Substitutions in a minibinder against UPF0145 protein ENN81_11515

The binder covered a largely helical surface of the bacterial UPF0145 protein ENN81_11515, where a patch of phenylalanines and isoleucines lay beside a strand and a stretch of charged side chains. All structures and outcomes here were computed, and real binding may differ.

Target sequence: MNDVQIFTVPILMGINIQQYKGIVIVRNVRAVNIIRDFFTSFRDIFGGRSESYQEVMRQMQDDVVREAKEEAIRLGANAIVGFELDYETVGSKNKSLLMASARGTAVVI

Starting binder, 92 residues: SRKAKGKALFKLIVKYWRELKEEGLSPKDIFLTLYSAVKVMLKEAGLSMTLEQSKRLFEEALEESGIIEGKEEIIRIIEKEIEIDFEEAANQ

Structure prediction before any mutation:
């Protein structure tokens, strides 16, 4: 898949960072209130007994990591250090957005 | 009535696409929200769609939603995301 390596630590033992290429910041959003309503309506059409918000969250994580690697490649990097992934809810009264965000420093190692 | 269920799914996607558009989400975020939900529910129901069925479903939903600005870019995103999933499944 991508050759970009991701590290949560800012410094790697035994490996020198050759170049610093910039900051990676990526975000994904899902409207969780809509997903809940969609699940109900879908079951009315097709059947089914359960719903898995965990699987939606895993898909968000995968998407964000992939996008971070793509951004690192665009910056000319082969690794990301200091990688962090966070989730936040954003929204108003009847609207809930789940935001997954990732950041790190794109580098050449 | 597989044809009737497919039509109902299309209408459901268009309904929520329009609702999310009214809430101000970008077309990319709308697609990712709905595609994520569809994938989960099809799996839970023991159903699947082909690559072409998946692309057609969401591209037609995009067209029916009335989005004009940036439509070609969103179509590329739809196709890329769906192709990635099918390529990953083929490699397992």
């Amino acid at each position: 898949m991508n050759d970009v390596q991701i590290f949560t630590v800012p410094i790697l033992m035994g490996i020198n960072i050759q170049q610093y290429k910039g900051i990676v910041i990526v975000r994904n959003v899902r409207a969780v209130n809509i997903i809940r309503d969609f699940f109900t309506s879908f079951r009315d059409i097709f059947g089914g007994r359960s719903e898995s918000y965990q699987e939606v969250m895993r898909q968000m994580q995968d998407d964000v990591v992939r996008e971070a690697k793509e951004e690192a490649i665009r910056l000319g990097a082969n690794a990301i250090v200091g990688f962090e992934l966070d989730y936040e809810t954003v929204g108003s009264k009847n609207k809930s957005l789940l935001m997954a965000s990732a950041r790190g420093t794109a580098v050449v190692i | 009535s597989r044809k009737a269920k497919g039509k109902a799914l299309f209408k459901l996607i268009v309904k929520y696409w329009r609702e999310l558009k009214e809430e101000g989400l970008s077309p990319k975020d709308i697609f990712l929200t709905l595609y994520s939900a569809v994938k989960v529910m099809l799996k839970e129901a023991g159903l699947s769609m082909t690559l072409e069925q998946s692309k057609r479903l969401f591209e037609e939903a995009l067209e029916e939603s009335g989005i004009i600005e940036g439509k070609e870019e969103i179509i590329r995103i739809i196709e890329k995301e769906i192709e990635i999933d099918f390529e990953e499944a083929a490699n397992q």

At the start, binder helices 1 and 2 enclosed target I34, I35, F38, F39, F42, I45 and F46. Helix 2 also hydrogen-bonded to the strand at target R30 and A31, while helix 4 formed salt bridges with target R66 and E70. Each mutant was compared with its parent, the best design up to that point. Substitutions always refer to the binder.

1. Predicted affinity after Y16V/M41L was reduced. Binder Y16, in helix 1, had spanned target I34, D37 and F38, whereas the short valine reached only F38. In helix 2, leucine 41 kept target F39 and F42 and exchanged R43 for F38. Binder T33 also lost its hydrogen bond to the target A31 backbone. Losing the ring may have been costly, but neither substitution was tested alone.

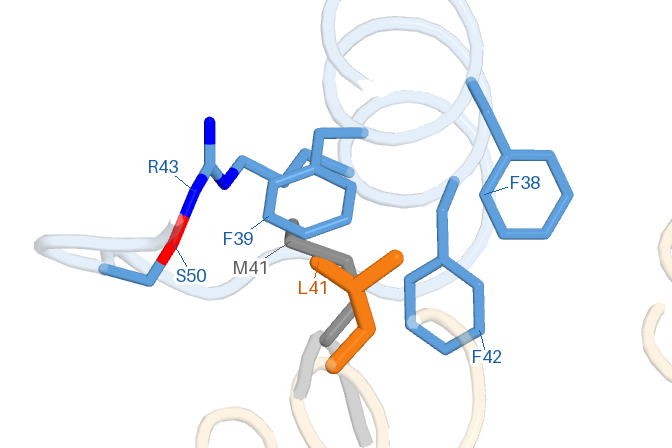
M41L beside target F38, F39, F42 and R43, with the old side chain gray, the new one orange and target residues blue. Dashes in these pictures mark polar contacts in a single prediction; only those that persist from model to model count as bonds in the text.

2. With L12I/E23D, engagement with the target was expected to be enhanced. In helix 1, isoleucine 12 kept the leucine's contacts with target F38, S41 and F42 and added I45. Aspartate 23 stayed against target K95 and gained a backbone hydrogen bond there. Binder Y16 also acquired hydrogen bonds to target S41 and the D37 backbone, suggesting a better-seated helix. Both substitutions were carried forward.

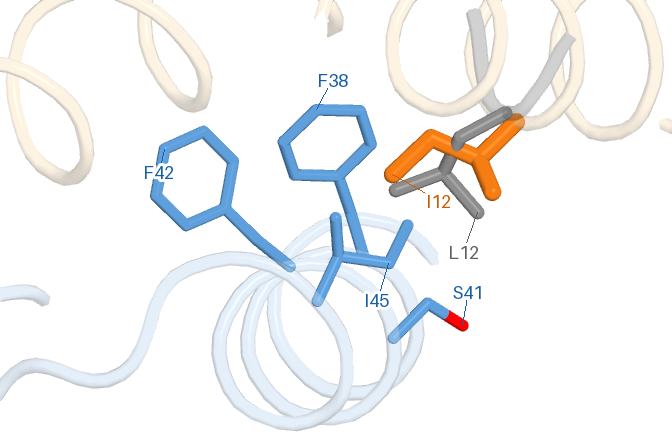
L12I among target F38, S41, F42 and I45.

3. The L32F mutant looked, in the prediction, neither better nor worse than the parent. This helix 2 position kept its backbone hydrogen bond to target R30, and the ring added packing against that arginine. The extra contact brought no evident benefit, so leucine stayed.

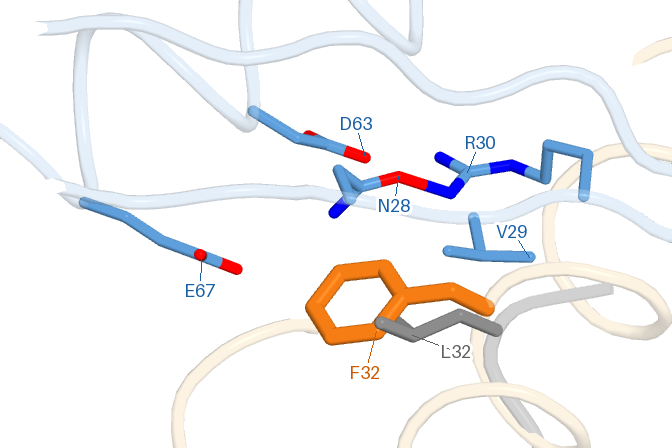
L32F near target V29 and R30.

4. Carrying E44A, the binder was predicted to bind more readily. The helix 2 glutamate had hydrogen-bonded to the backbone of target E51, while alanine only grazed R49. Binder V40 and M41, however, now packed against target E51. Removing a long, acidic side chain probably let this acidic loop settle closer. The mutant became the parent.

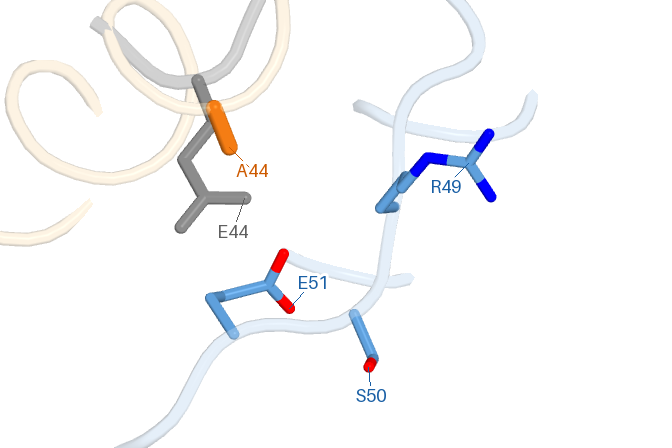
E44A beside target R49, S50 and E51.

5. When T33Y/M41F was made, predicted binding fell sharply. Binder T33 had hydrogen-bonded to the target A31 backbone and packed against A31 and I35, while M41 had touched target F38, F39, F42, R43 and E51. The mutant could not be placed on the target with confidence. Two rigid rings may have overcrowded the face of helix 2, though their separate effects were unknown.

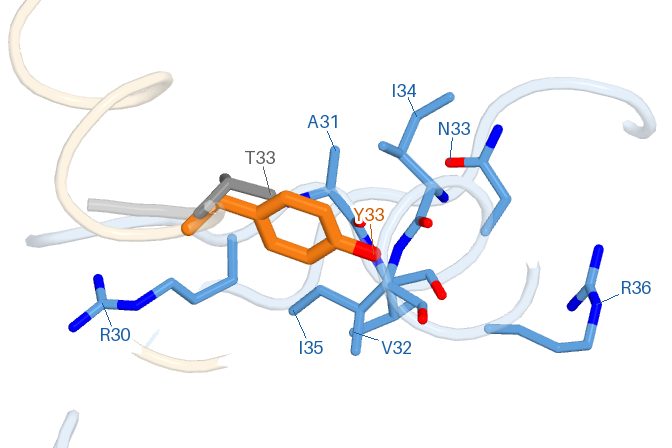
T33Y near target A31 and I35, with the mutant laid onto the parent's pose.

6. Predicted affinity after D23M was essentially unchanged. Methionine gave up the aspartate's salt bridge with target K95, but still packed against that lysine and also reached target I34. The added nonpolar contact may have offset the lost charge pair. Aspartate was retained.

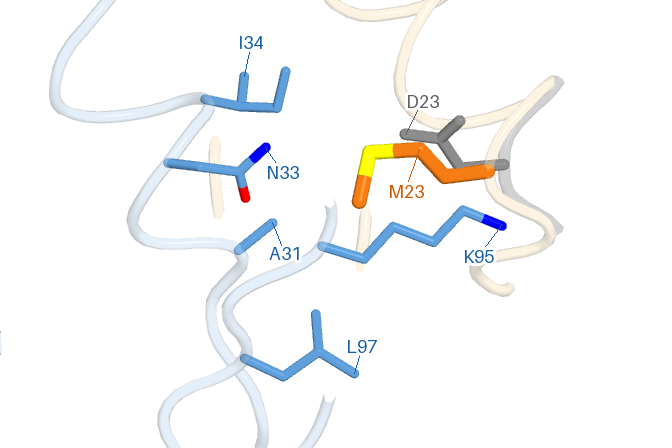
D23M near target I34 and K95.

7. With I12L/A37L, engagement was expected to be impaired. Leucine 12 lost target I45, and both hydrogen bonds from binder Y16 disappeared. In helix 2, leucine 37 added target I34 to the alanine's contacts with I35, F38 and F39. The greater bulk did not rescue the pair, but its own effect could not be separated.

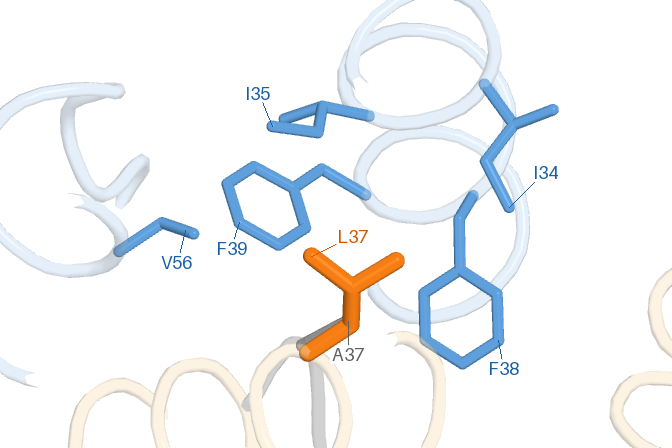
A37L among target I34, I35, F38 and F39.

8. The I12L mutant looked like a weaker binder than the parent in the prediction. On its own, this reversion again removed the contact with target I45 and both hydrogen bonds from binder Y16. Isoleucine therefore mattered in its own right, perhaps because branching close to the backbone fitted the target helix in a way that also positioned the tyrosine.

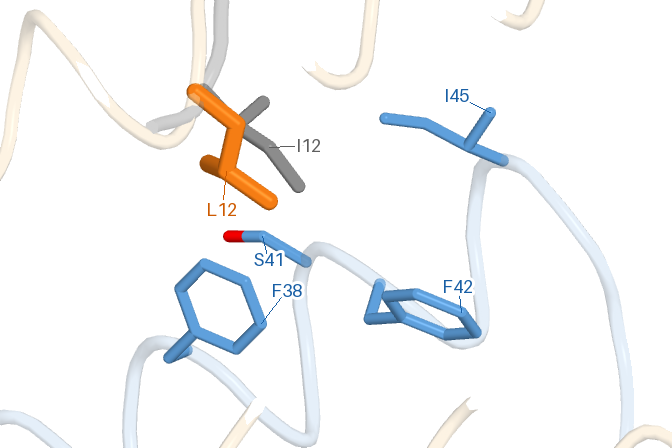
I12L against target F38, S41, F42 and I45.

9. Carrying I84T, the binder was predicted to bind less readily. Both side chains packed against target R66 from helix 4, although binder D29 lost its contact with target V29 in the mutant. An arginine has a nonpolar stem, which the smaller, more polar threonine probably covered less well.

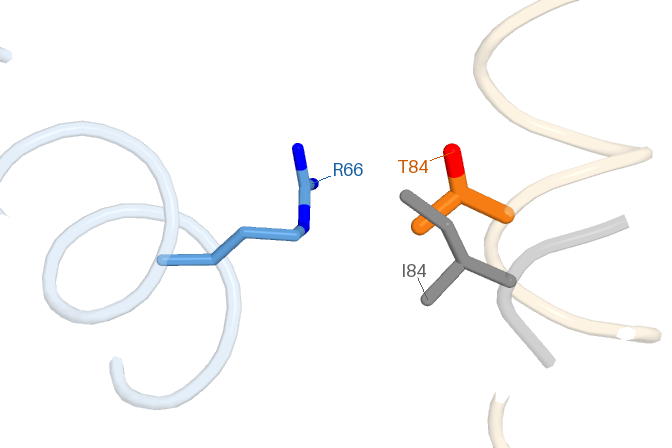
I84T beside target R66.

10. When D23L was made, predicted binding dropped steeply. Leucine still packed against target K95 but could not form the salt bridge, and binder L32 lost its packing against target R30. Methionine had shed the same salt bridge harmlessly, so charge alone could not explain the drop. Leucine's failure to reach target I34 may have contributed, but the contacts left the size of the loss unexplained.

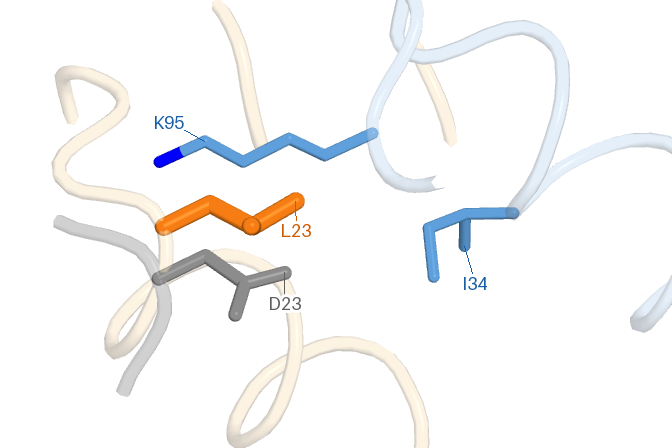
D23L near target I34 and K95.

11. Predicted affinity after I13M/D29Q was reduced. In helix 1, methionine 13 touched target F38 just as isoleucine had. Early in helix 2, glutamine 29 made only a faint contact with target V29, against which aspartate had packed. That was the visible difference, although either substitution could have been responsible.

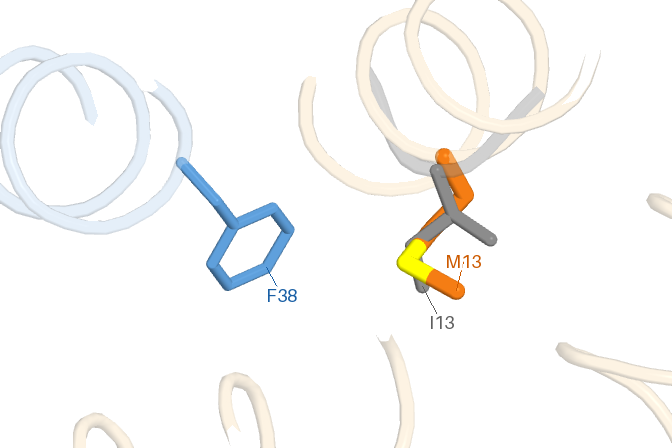
I13M beside target F38.

12. With L20W, engagement was expected to be severely impaired. The helix 1 leucine had rested on target I34, whereas tryptophan found no stable contact. One turn away, binder Y16 lost both hydrogen bonds. The large indole probably could not occupy the leucine's place and unsettled this part of the helix.

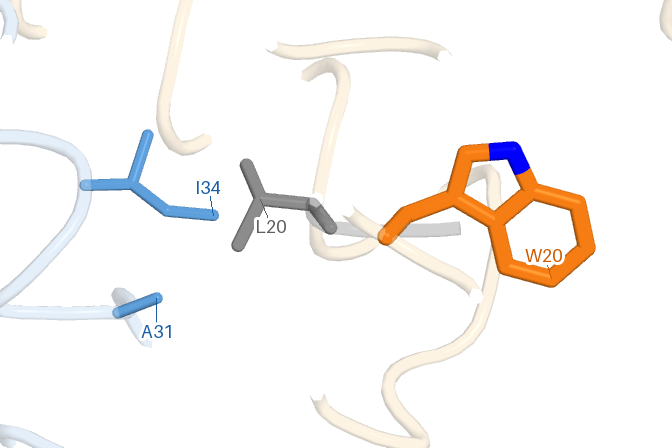
L20W near target A31 and I34.

13. The D29N mutant was modelled as a poorer binder than the parent. Like glutamine, asparagine scarcely reached target V29. Because asparagine is nearly the size of aspartate, the negative charge may have mattered, possibly by stabilizing the start of helix 2. No salt bridge to the target accounted for it.

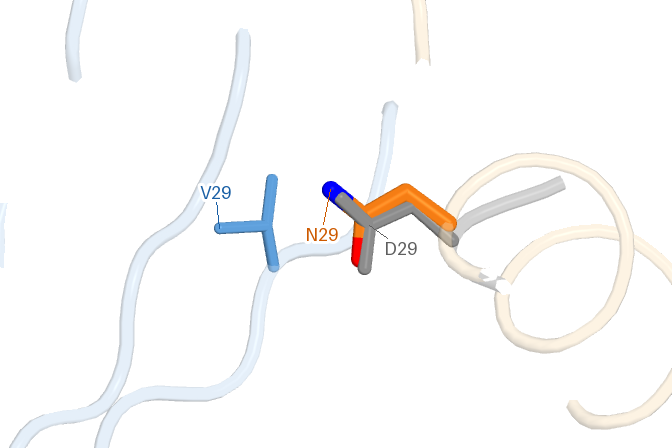
D29N beside target V29.

14. Carrying E81D, the binder was predicted to bind far less readily. The helix 4 glutamate had formed a salt bridge with target R66, despite lying near the acidic D63 and E67. Aspartate kept no persistent contact. With the same charge but one methylene fewer, it was apparently too short to reach the arginine.

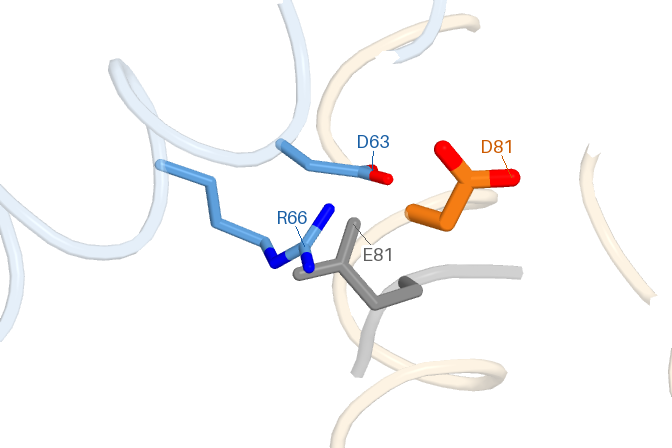
E81D near target D63 and R66, with the parent laid onto the mutant's pose.

15. When V40F was made, predicted binding fell a long way. The helix 2 valine had packed against target F39, E51 and E55. Phenylalanine lost F39 and was left against the two glutamates. The ring was probably too large for the valine's niche and ended up in less suitable, polar surroundings.

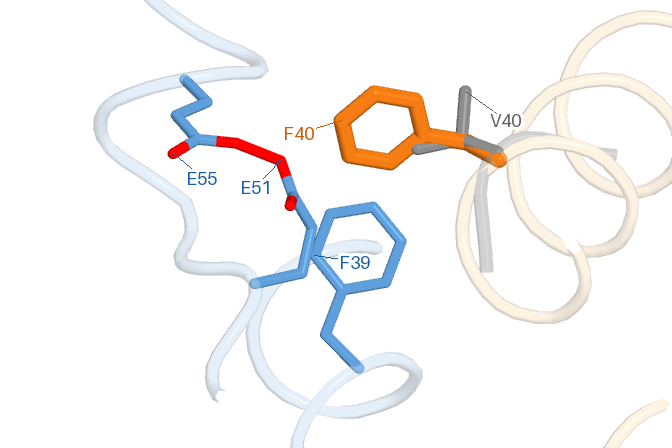
V40F near target F39, E51 and E55, with the parent laid onto the mutant's pose.

16. Predicted affinity after M41S was improved. Serine gave up the methionine's packing against target F38, F39 and R43, kept F42, and hydrogen-bonded to target E51. Binder K43 gained a salt bridge with target E55, and binder A44 made a backbone-to-backbone hydrogen bond with target R49. A small polar residue seemingly let helix 2 nestle against the loop, which outweighed the lost packing. This mutant became the parent.

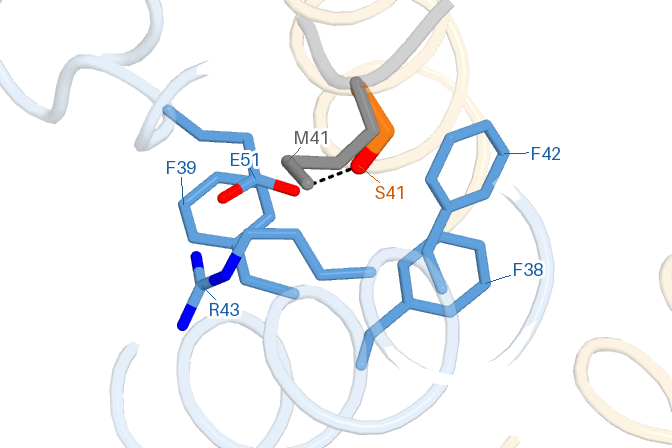
M41S among target F38, F39, F42, R43 and E51.

17. With V38F, engagement was expected to be preserved. Valine and phenylalanine at this helix 2 position both packed against target F38, and the ring found no additional partner. The bulk seemed tolerated without being useful, and valine stayed.

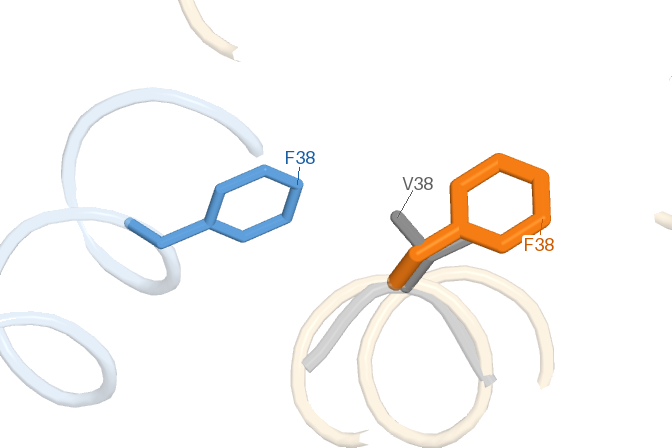
Binder V38F beside target F38.

18. The Y16F/K39W mutant looked much weaker than the parent in the prediction. Phenylalanine 16 kept the packing against target I34, D37 and F38 but lacked the hydroxyl for hydrogen bonding. In helix 2, tryptophan 39 lost the lysine's contact with target Q59 and found no lasting replacement. The binder shifted, and its hydrogen bonds from L32, T33 and S36 to target R30, A31 and Q59, respectively, broke. Either substitution could have driven this.

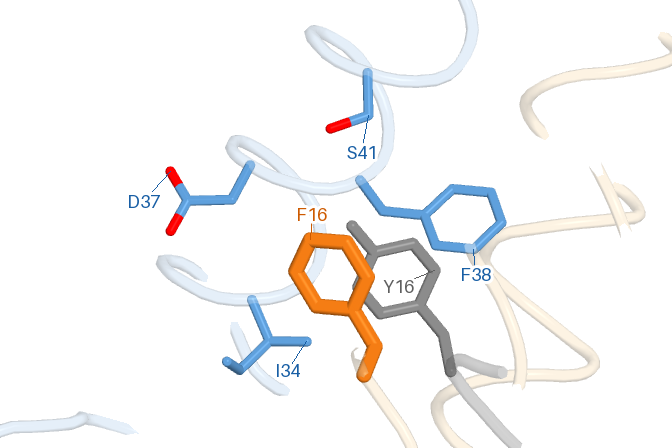
Y16F beside target I34, D37, F38 and S41.

The best design overall was mutant 16, carrying L12I/E23D/M41S/E44A. It had a confidently modelled interface and was predicted to bind far better than the starting binder.

Final sequence: SRKAKGKALFKIIVKYWRELKEDGLSPKDIFLTLYSAVKVSLKAAGLSMTLEQSKRLFEEALEESGIIEGKEEIIRIIEKEIEIDFEEAANQ

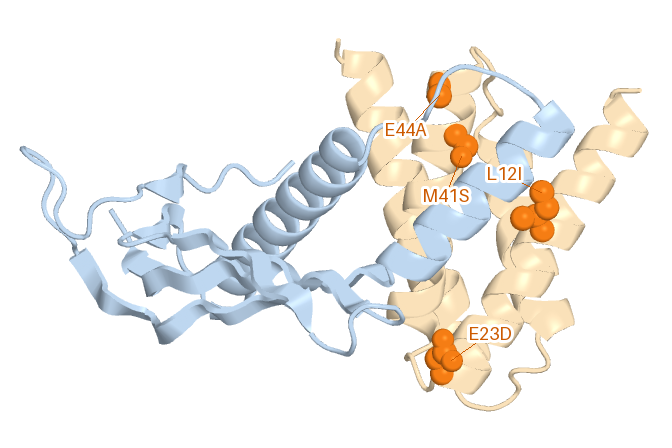
The final complex, with the target pale blue, the binder pale orange and side chains that differ from the start as orange spheres.

Against the target's hydrophobic patch, the predictions favored close-fitting aliphatic side chains on the binder: isoleucine at 12 for target F38 and I45, leucine at 20 for I34, and valine at 40 for F39. The best design also kept binder Y16, which combined packing with hydrogen bonds to target D37 and S41, and binder L32, T33 and S36, which hydrogen-bonded to the strand. Substitutions at 16 and 33 came only in pairs, so their individual importance remained uncertain.

Near the target loop from R49 to E51, the predictions favored small binder residues, serine at 41 and alanine at 44. Target R66 was best served by a full-length glutamate at 81 and a nonpolar isoleucine at 84. Aspartate was preferred to asparagine at binder position 29, while position 23 accepted aspartate or methionine but not leucine. Aromatic rings were neutral at binder positions 32 and 38. The clearest things to avoid, by these predictions, were large rings at 20 and 40, leucine at 23, and a shorter acid at 81.